# A nanobody against a Lactococcus prophage protein

The target, a Lactococcus prophage protein or possibly one domain of it: MQAKYRGQLVEVWKISHRPIRETWVRHAFEQERLSWNEWNKNVLNFESISGDLALVGDFLIQKDGRRFHVVSRENVQRDLVFIDTEANYKIGN

The starting nanobody: EVQLQASGGGLVQPGGSLRLSCAASGITVSDYTMSWYRQAPGKQREVVATITRLGTTFYQDSVEGRFTISRDMAKNTVYLQMNSLKPEDTAVYFCNARDVFTPDDQYWGQGTQVTVSS

Folding the sequences together gives this model.
Amino acid sequence: MQAKYRGQLVEVWKISHRPIRETWVRHAFEQERLSWNEWNKNVLNFESISGDLALVGDFLIQKDGRRFHVVSRENVQRDLVFIDTEANYKIGN
Amino acid sequence: EVQLQASGGGLVQPGGSLRLSCAASGITVSDYTMSWYRQAPGKQREVVATITRLGTTFYQDSVEGRFTISRDMAKNTVYLQMNSLKPEDTAVYFCNARDVFTPDDQYWGQGTQVTVSS
Repeated sequence: MQAKYRGQLVEVWKISHRPIRETWVRHAFEQERLSWNEWNKNVLNFESISGDLALVGDFLIQKDGRRFHVVSRENVQRDLVFIDTEANYKIGN
Repeated sequence: EVQLQASGGGLVQPGGSLRLSCAASGITVSDYTMSWYRQAPGKQREVVATITRLGTTFYQDSVEGRFTISRDMAKNTVYLQMNSLKPEDTAVYFCNARDVFTPDDQYWGQGTQVTVSS
């Protein structure tokens, strides 16, 4: 799903153990850029500049296939504006 | 049916070596995150070594440099080579296969006892 993060369009995944529908997330697991922590399955391992912790229930975001960022569930309403799935234009004919 | 058959445990003197084997059926080991866990009496089961689907390895600090996880695709088998064994390595060792996407989807082998006599 998509959202705006600090005015930028990003891909968003709510971190969960449910079946993953987001292709960019599945691809990231296949490339091992994401993995479930060996000691705690509720922790998501990911490449982080600042060493941020990613937990089940938090939101993983990515812009343009670049590095991952985490928005905590406590900050989601403040930091993310979700975009409904709409076509960018309508074909009249 | 998925089966993970762990073997190779035994009694060994400190400084000795053992190789554990985990023969898998019903899954292909290269499709899963494969790990060895151990559980000593009165302690919690803990991960010792992991080999990912792409072959990247991780080790618990206490065994790094002494233990090596590997796999043989032709035999569909995961190994744990344990060198420079210490009494604190005494435990039941378990083989585990975990789904990459859904960590609750996992399989456990039966344990194999490793005893390092002081």

On the target, the site comprised a helical stretch (Arg26, Phe29, Glu30, Gln31), strand residues Trp36 and Asn45, and loop residues His17, Ile20, Glu32, Asn37, Glu38, Trp39 and Lys41. The nanobody's CDR2 lay against Glu32 and Glu38, its CDR3 reached from Phe29 to Lys41, and framework Val47 rested on target Trp39.

Numbering runs sequentially along each chain, not by an antibody scheme, and every changed residue is the nanobody's. All structures and outcomes here were computed, and none came from experiment.

## The charged edges of the site

The first step was Phe58→Lys + Asp104→Leu + Gln106→Glu. In CDR2, Phe58 had grazed target Glu38; in CDR3, Asp104 had paired with target Lys41 and Gln106 had no steady partner. Predicted binding was much stronger, and this became the working design. Lys58 formed a salt bridge with Glu38, Glu106 took over Lys41, and Leu104 packed on target His17. Matching charges while adding nonpolar contact probably helped, though no change was tested alone.

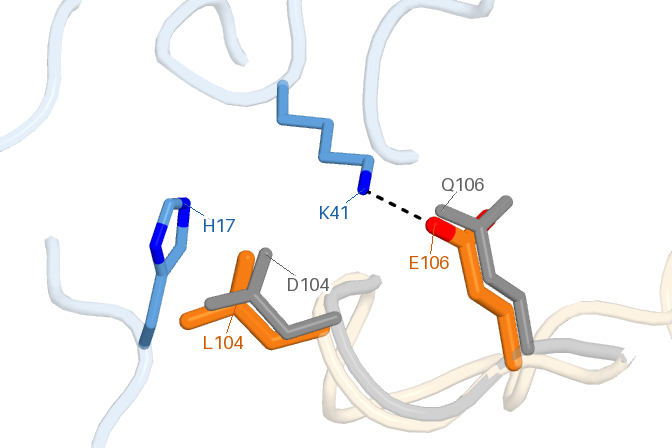
Asp104→Leu and Gln106→Glu near His17 and Lys41, with old side chains gray, new ones orange and target residues blue. These views use one predicted model apiece and draw its polar contacts as dashes; the text goes by what most predictions agree on, which may be fewer bonds.

Next came Leu54→Ile + Thr56→Ala + Glu106→Pro. Leu54 had held target Glu32 through packing and a backbone hydrogen bond, Thr56 had brushed it, and Glu106 had bridged to Lys41. The variant underperformed in silico. Ile54 kept its hold, but Ala56 and Pro106 found no steady partners, leaving the lost salt bridge a plausible cost.

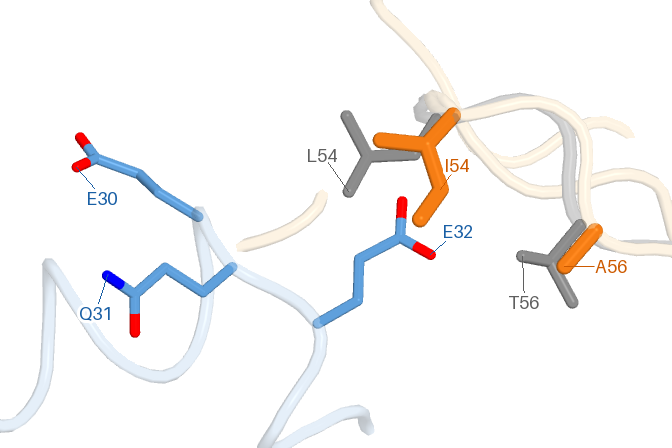
Leu54→Ile and Thr56→Ala beside target Glu30, Gln31 and Glu32.

## The helix and its neighbouring loops

Arg53→Ser + Phe101→Gly + Glu106→Asn altered Arg53's hydrogen bond to the target's Glu30 backbone, the Lys41 bridge, and a ring lying on target Ile20, Arg26, Phe29 and Glu30. Predicted binding was far weaker, and the nanobody could not be placed reliably. Glycine has no side chain to cover that patch, which may have compounded the polar losses.

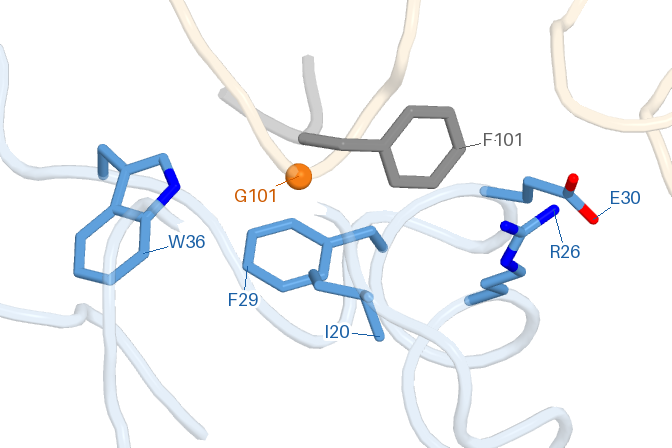
Phe101→Gly against target Ile20, Arg26, Phe29, Glu30 and Trp36.

In Thr52→Ile + Leu54→Phe + Thr102→Pro, the first two residues had gripped target Glu32, Thr52 with a hydrogen bond, while Thr102 had skimmed His17 and Trp36. This design was predicted to bind much more weakly. Its position was uncertain, but isoleucine lacks threonine's hydroxyl, and proline may have strained CDR3.

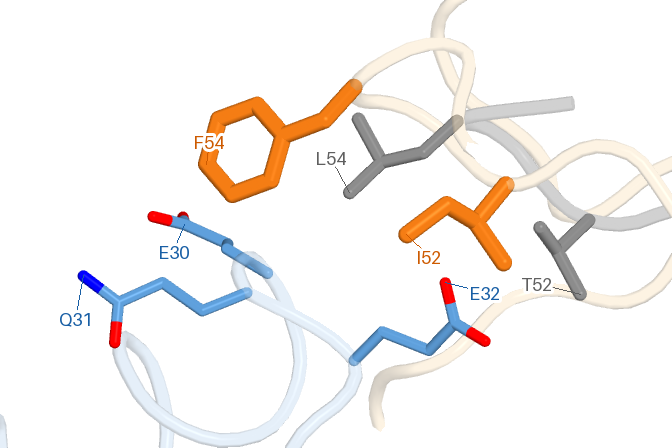
Leu54→Phe and Thr52→Ile near target Glu30, Gln31 and Glu32.

Val100→Arg + Phe101→Asp + Pro103→Ile recast the CDR3 tip, where Val100 had leaned on target Phe29, Phe101 on the helix, and Pro103 on His17, Trp36 and Lys41. It underperformed badly in silico, with no dependable binding mode. A carboxylate would presumably sit poorly between Phe29 and Glu30.

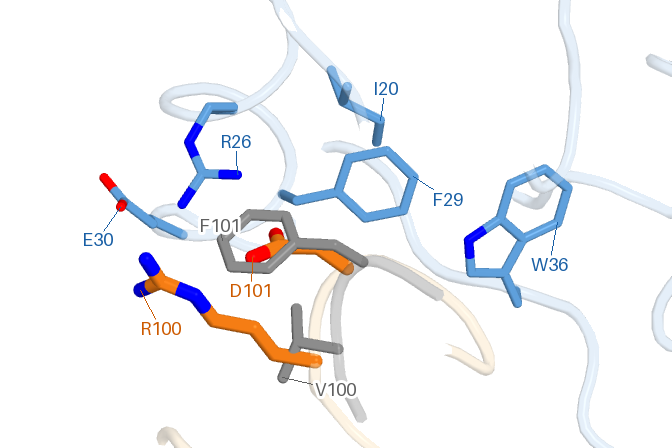
Phe101→Asp and Val100→Arg overlaid on the earlier pose, near target Ile20, Arg26, Phe29, Glu30 and Trp36.

Val100→Arg + Thr102→Asn again replaced the valine on target Phe29, along with the threonine skimming His17 and Trp36. Predicted binding was stronger, and both changes entered the working design. Arg100 formed a salt bridge with target Glu30, as did the nanobody's Arg53, and Asn102 hydrogen-bonded to the His17 backbone. Arginine at 100 was thus tolerable, pointing to its companions as the trouble in the previous step.

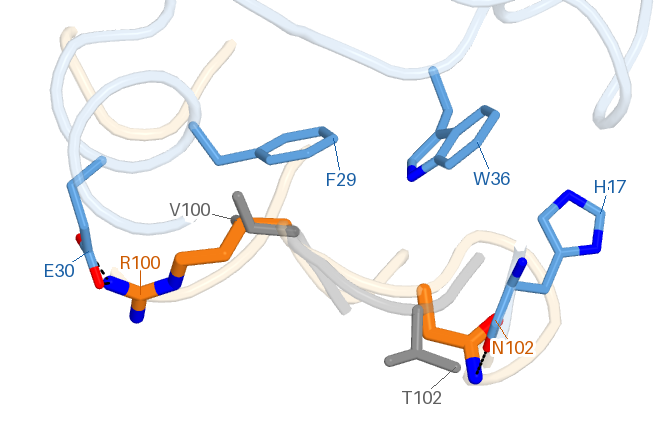
Val100→Arg and Thr102→Asn with target His17, Phe29, Glu30 and Trp36.

Leu54→Ile + Asn102→Lys changed the leucine on target Glu32 and the asparagine bonded to His17. The pair was predicted to bind far more weakly. Ile54 preserved the Glu32 contacts, whereas Lys102 only brushed His17 and Trp36, and Arg53 stopped packing on Glu30. A short amide may reach the His17 backbone better than a long, flexible amine.

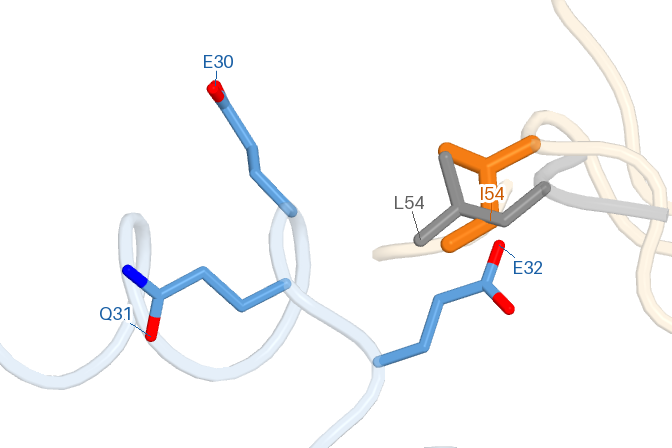
Leu54→Ile beside target Glu30, Gln31 and Glu32.

With Lys58→Arg + Arg100→Asn + Phe101→Leu, the step involved the salt bridges to target Glu38 and Glu30 and the ring on the helix. Predicted binding was essentially unchanged, so the working design stood. Arg58 kept the Glu38 bridge, Asn100 bonded to the Phe29 backbone, and Leu101 still covered Ile20, Arg26 and Phe29. The Glu30 bridges disappeared, suggesting they were replaceable.

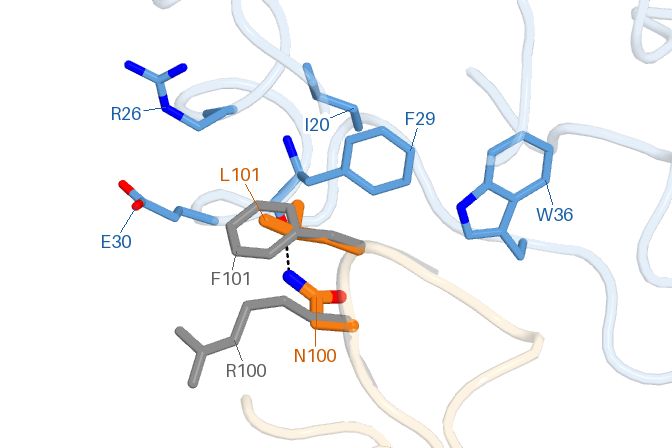
Phe101→Leu and Arg100→Asn against target Ile20, Arg26, Phe29, Glu30 and Trp36.

## Around Glu30 and Glu32

Arg53→Asp + Pro103→Ile + Leu104→Ile followed. Arg53 had by then been pairing with target Glu30 and Glu32, Pro103 sat on His17, Trp36 and Lys41, and Leu104 on His17. Predicted binding was much weaker, and no convincing complex emerged. Aspartate was probably repelled by the glutamates, and losing proline may have loosened CDR3.

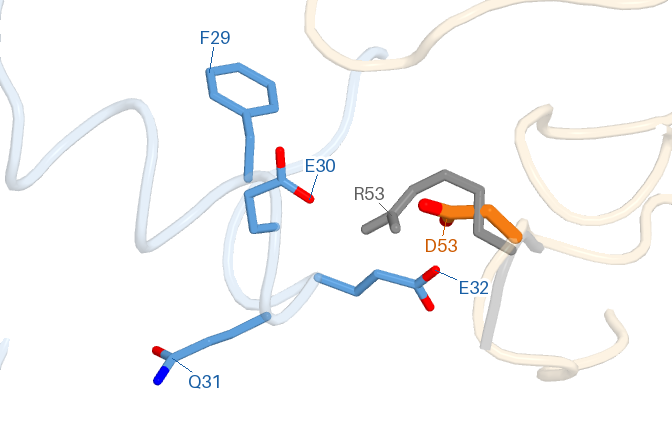
Arg53→Asp overlaid on the earlier pose, beside target Phe29, Glu30, Gln31 and Glu32.

Arg53→Phe + Leu104→Asp revisited the arginine between the target's glutamates and the leucine on His17. The variant was predicted to bind more weakly. Phe53 packed on Glu30 and Glu32 without polar bonds, while Asp104 bonded to His17 and bridged to Lys41. Those additions apparently did not repay the loss of the arginine's bonds or the leucine's nonpolar surface.

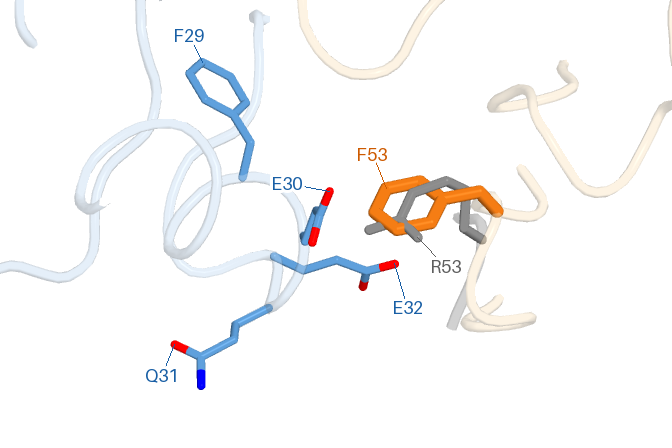
Arg53→Phe beside target Phe29, Glu30, Gln31 and Glu32.

Thr52→Val + Phe101→Lys replaced the hydroxyl bonded to target Glu32 and the ring on the helix. In silico it underperformed severely and had no well-defined placement. Valine mimics threonine's shape but cannot make that bond, and lysine would bring positive charge toward target Arg26; either could have been responsible.

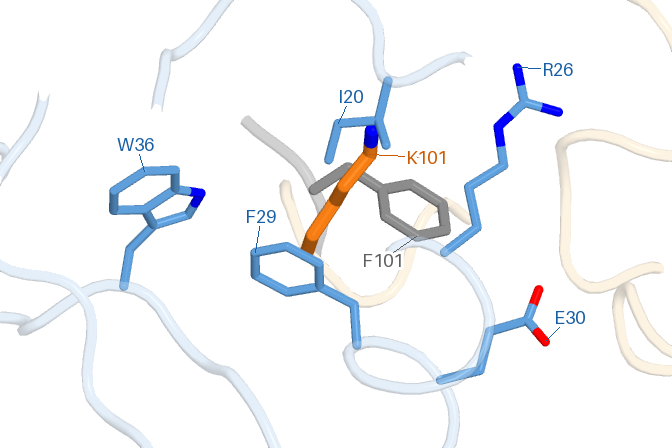
Phe101→Lys against target Ile20, Arg26, Phe29, Glu30 and Trp36.

Then came Thr33→Val + Arg53→Pro + Thr56→Arg. Thr33, in CDR1, had no steady partner, Arg53 had bonded to target Phe29, Glu30 and Glu32, and Thr56 had grazed Glu32. This combination outperformed the working design in silico and replaced it. Arg56 bridged to Glu32, Pro53 merely brushed it, and Val33 stayed clear. Asn102 now packed on His17, while Arg100 lost its Glu30 bridge. Arg53 was evidently dispensable here, perhaps because Arg56 supplied the charge and proline stiffened CDR2.

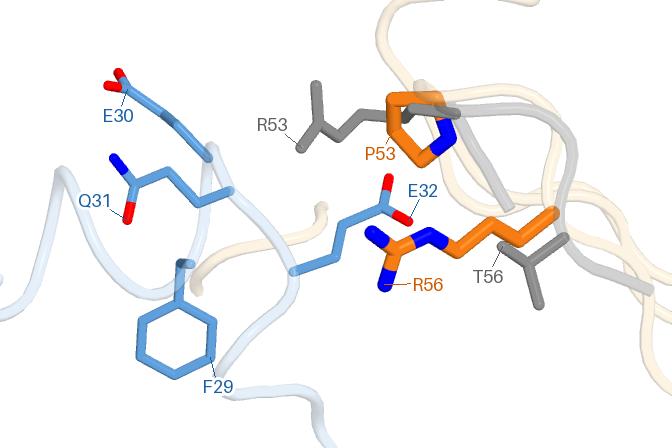
Arg53→Pro and Thr56→Arg near target Phe29, Glu30, Gln31 and Glu32.

Leu54→Asp + Phe101→Leu + Leu104→Phe changed residues resting, respectively, on target Gln31 and Glu32, the helix, and His17. Predicted binding was far weaker. Asp54 sat close to the like-charged Glu32, and Leu101 packed only on Phe29. Phe104 reached His17 and Lys41, but Asn102 let go of His17. Repulsion and thinner packing probably both contributed.

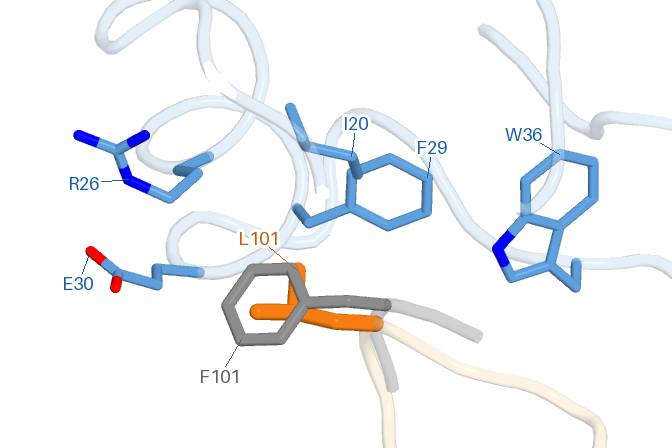
Phe101→Leu against target Ile20, Arg26, Phe29, Glu30 and Trp36.

Thr52→Tyr + Pro53→His + Arg56→Lys exchanged the hydrogen bond, light touch and salt bridge made with target Glu32. The result was predicted to bind more weakly. Tyr52 stretched to target Ser35 and Glu38, and His53 bonded to Glu30 and Glu32, but Lys56 hardly reached Glu32. The threonine and arginine may have fitted that carboxylate better, despite the new contacts.

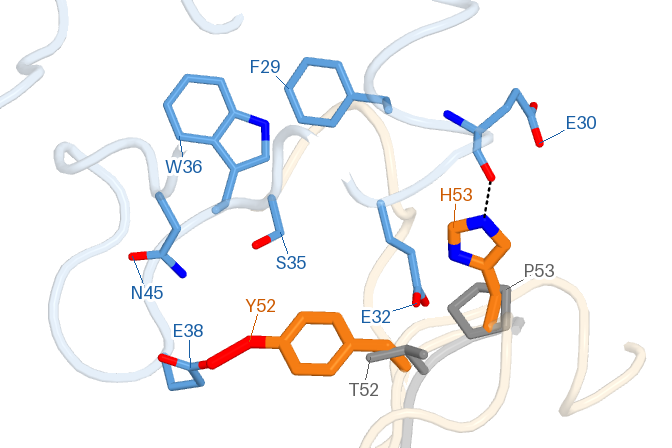
Thr52→Tyr and Pro53→His with target Phe29, Glu30, Glu32, Ser35, Trp36, Glu38 and Asn45.

## CDR3 along His17 and Trp36

Phe101→Met + Leu104→Arg substituted the ring on the target helix and the leucine on His17. Predicted binding was weaker. Met101 retained the ring's partners, but Arg104 made only glancing contact with His17, and Asn102 lost its grip there. That suggested leucine helped seat this part of the loop.

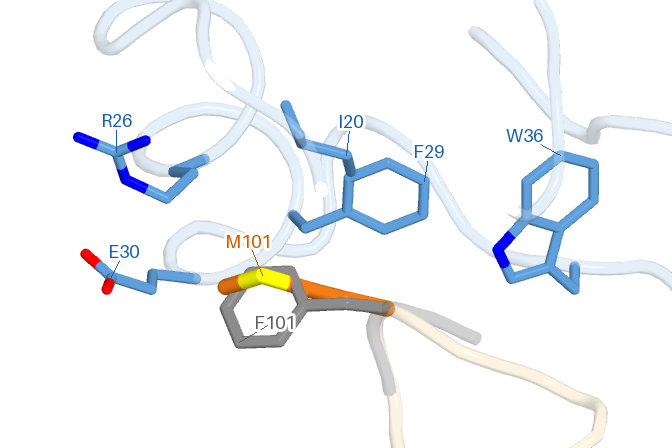
Phe101→Met against target Ile20, Arg26, Phe29, Glu30 and Trp36.

In Arg56→Tyr + Arg98→Leu, one arginine had paired with target Glu32 and the other had bonded to the Asn37 backbone. The variant underperformed in silico. Tyr56 only skimmed Glu32, and Leu98 packed on Trp36 and Lys41. CDR3 seemed to shift, as Phe101 lost Ile20 and its backbone bond to Trp36, and Asn102 its bond to His17. Arg98 may have kept the loop in register.

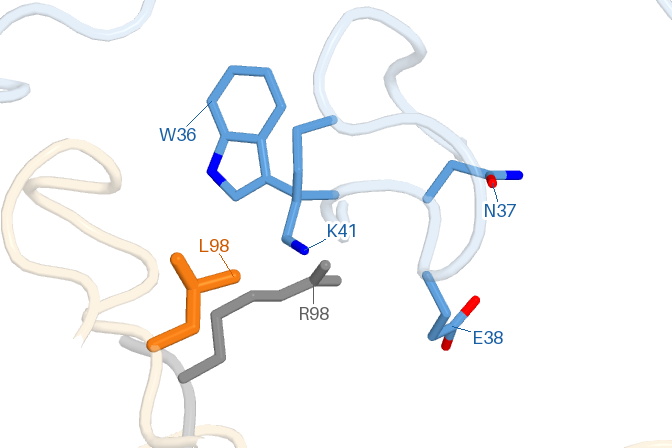
Arg98→Leu near target Trp36, Asn37, Glu38 and Lys41.

Phe101→Ala + Leu104→Asp returned to the side chains covering the target helix and His17. This design was predicted to bind much more weakly. Ala101 kept the backbone bond to Trp36 but packed only on Phe29, Asp104 grazed His17 and Lys41, and Asn102 detached from His17. The backbone bond apparently could not substitute for nonpolar bulk.

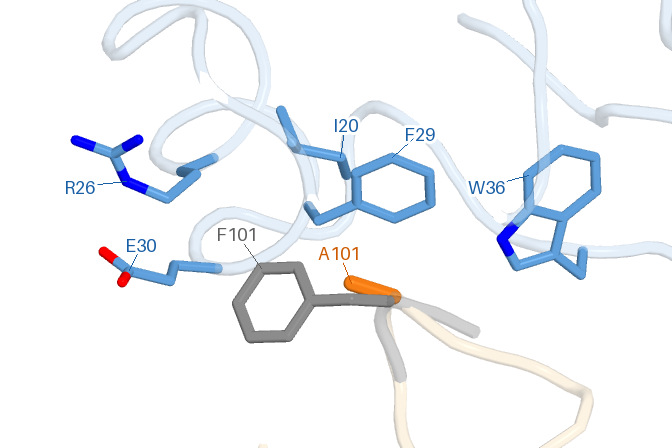
Phe101→Ala against target Ile20, Arg26, Phe29, Glu30 and Trp36.

For Arg100→Val + Phe101→Glu + Asn102→Asp, the outgoing residues had brushed target Phe29, Glu30 and Trp36, covered the helix, and held His17, respectively. Predicted binding was far weaker, with no trustworthy arrangement of the chains. Adjacent acids near Glu30 and a largely nonpolar patch were the likely problem.

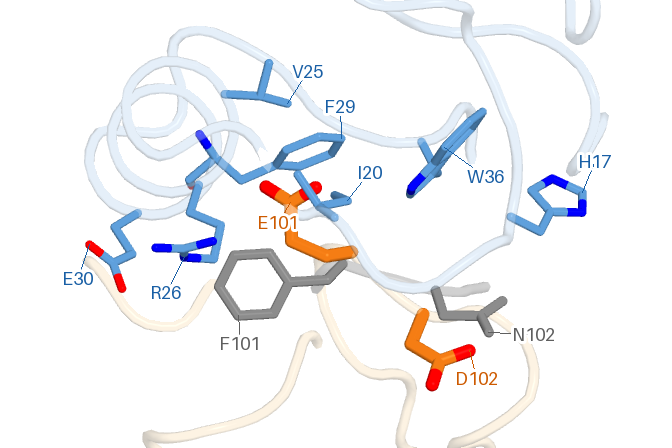
Phe101→Glu and Asn102→Asp overlaid on the earlier pose, near target His17, Ile20, Val25, Arg26, Phe29, Glu30 and Trp36.

Leu54→Ile + Phe101→Leu + Leu104→Ser altered the packing on target Gln31 and Glu32, the helix, and His17. It underperformed by a wide margin in silico. Ile54 missed Gln31, Leu101 packed only on Ile20 and Phe29, and Ser104 scarcely met His17. Asn102 released His17, and Arg56 traded its Glu32 salt bridge for a backbone bond. Since Leu101 had been tolerated once, the accumulated losses seemed a better explanation.

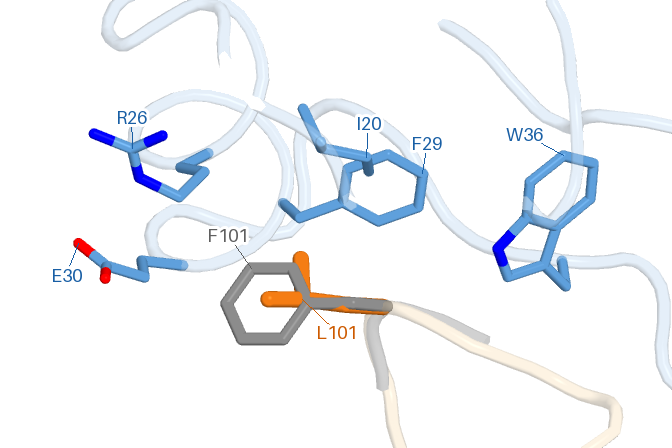
Phe101→Leu beside target Ile20, Arg26, Phe29, Glu30 and Trp36.

## What the target wants

The best design carried Thr33→Val + Arg53→Pro + Thr56→Arg + Phe58→Lys + Val100→Arg + Thr102→Asn + Asp104→Leu + Gln106→Glu. It was predicted to bind far more tightly than the start, through a confidently modelled interface.

Its sequence: EVQLQASGGGLVQPGGSLRLSCAASGITVSDYVMSWYRQAPGKQREVVATITPLGRTKYQDSVEGRFTISRDMAKNTVYLQMNSLKPEDTAVYFCNARDRFNPLDEYWGQGTQVTVSS

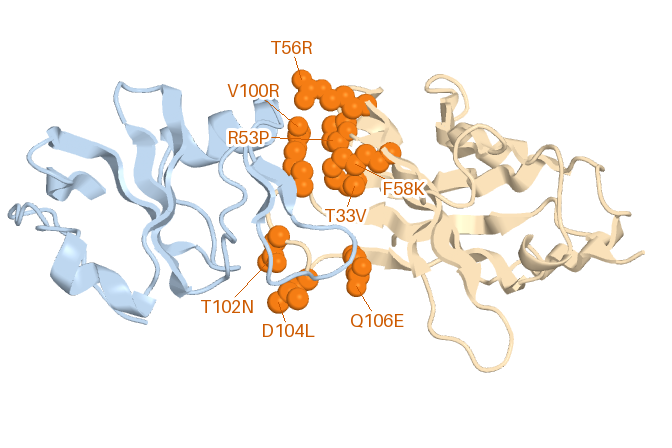
The final complex, with the target pale blue, the nanobody pale orange and side chains differing from the start as orange spheres.

The predictions favored a large nonpolar residue, preferably phenylalanine, at nanobody position 101, covering target Ile20, Arg26, Phe29 and Glu30. Beside it they favored Asn102, Pro103 and Leu104 gathered around target His17, with Arg98 bonded to the target's Asn37 backbone. In CDR2, they favored Thr52's hydroxyl, Leu54's packing and Arg56's charge converging on target Glu32. At the edges, lysine or arginine at 58 suited target Glu38, and Glu106 suited target Lys41. Positions 53 and 100 appeared more flexible.

The predictions disfavored charged or tiny residues at 101, acids at 53 or 54, and replacements for Thr52, Leu54, Pro103 or Leu104. Because changes always came in groups, these preferences remain inferences about individual positions.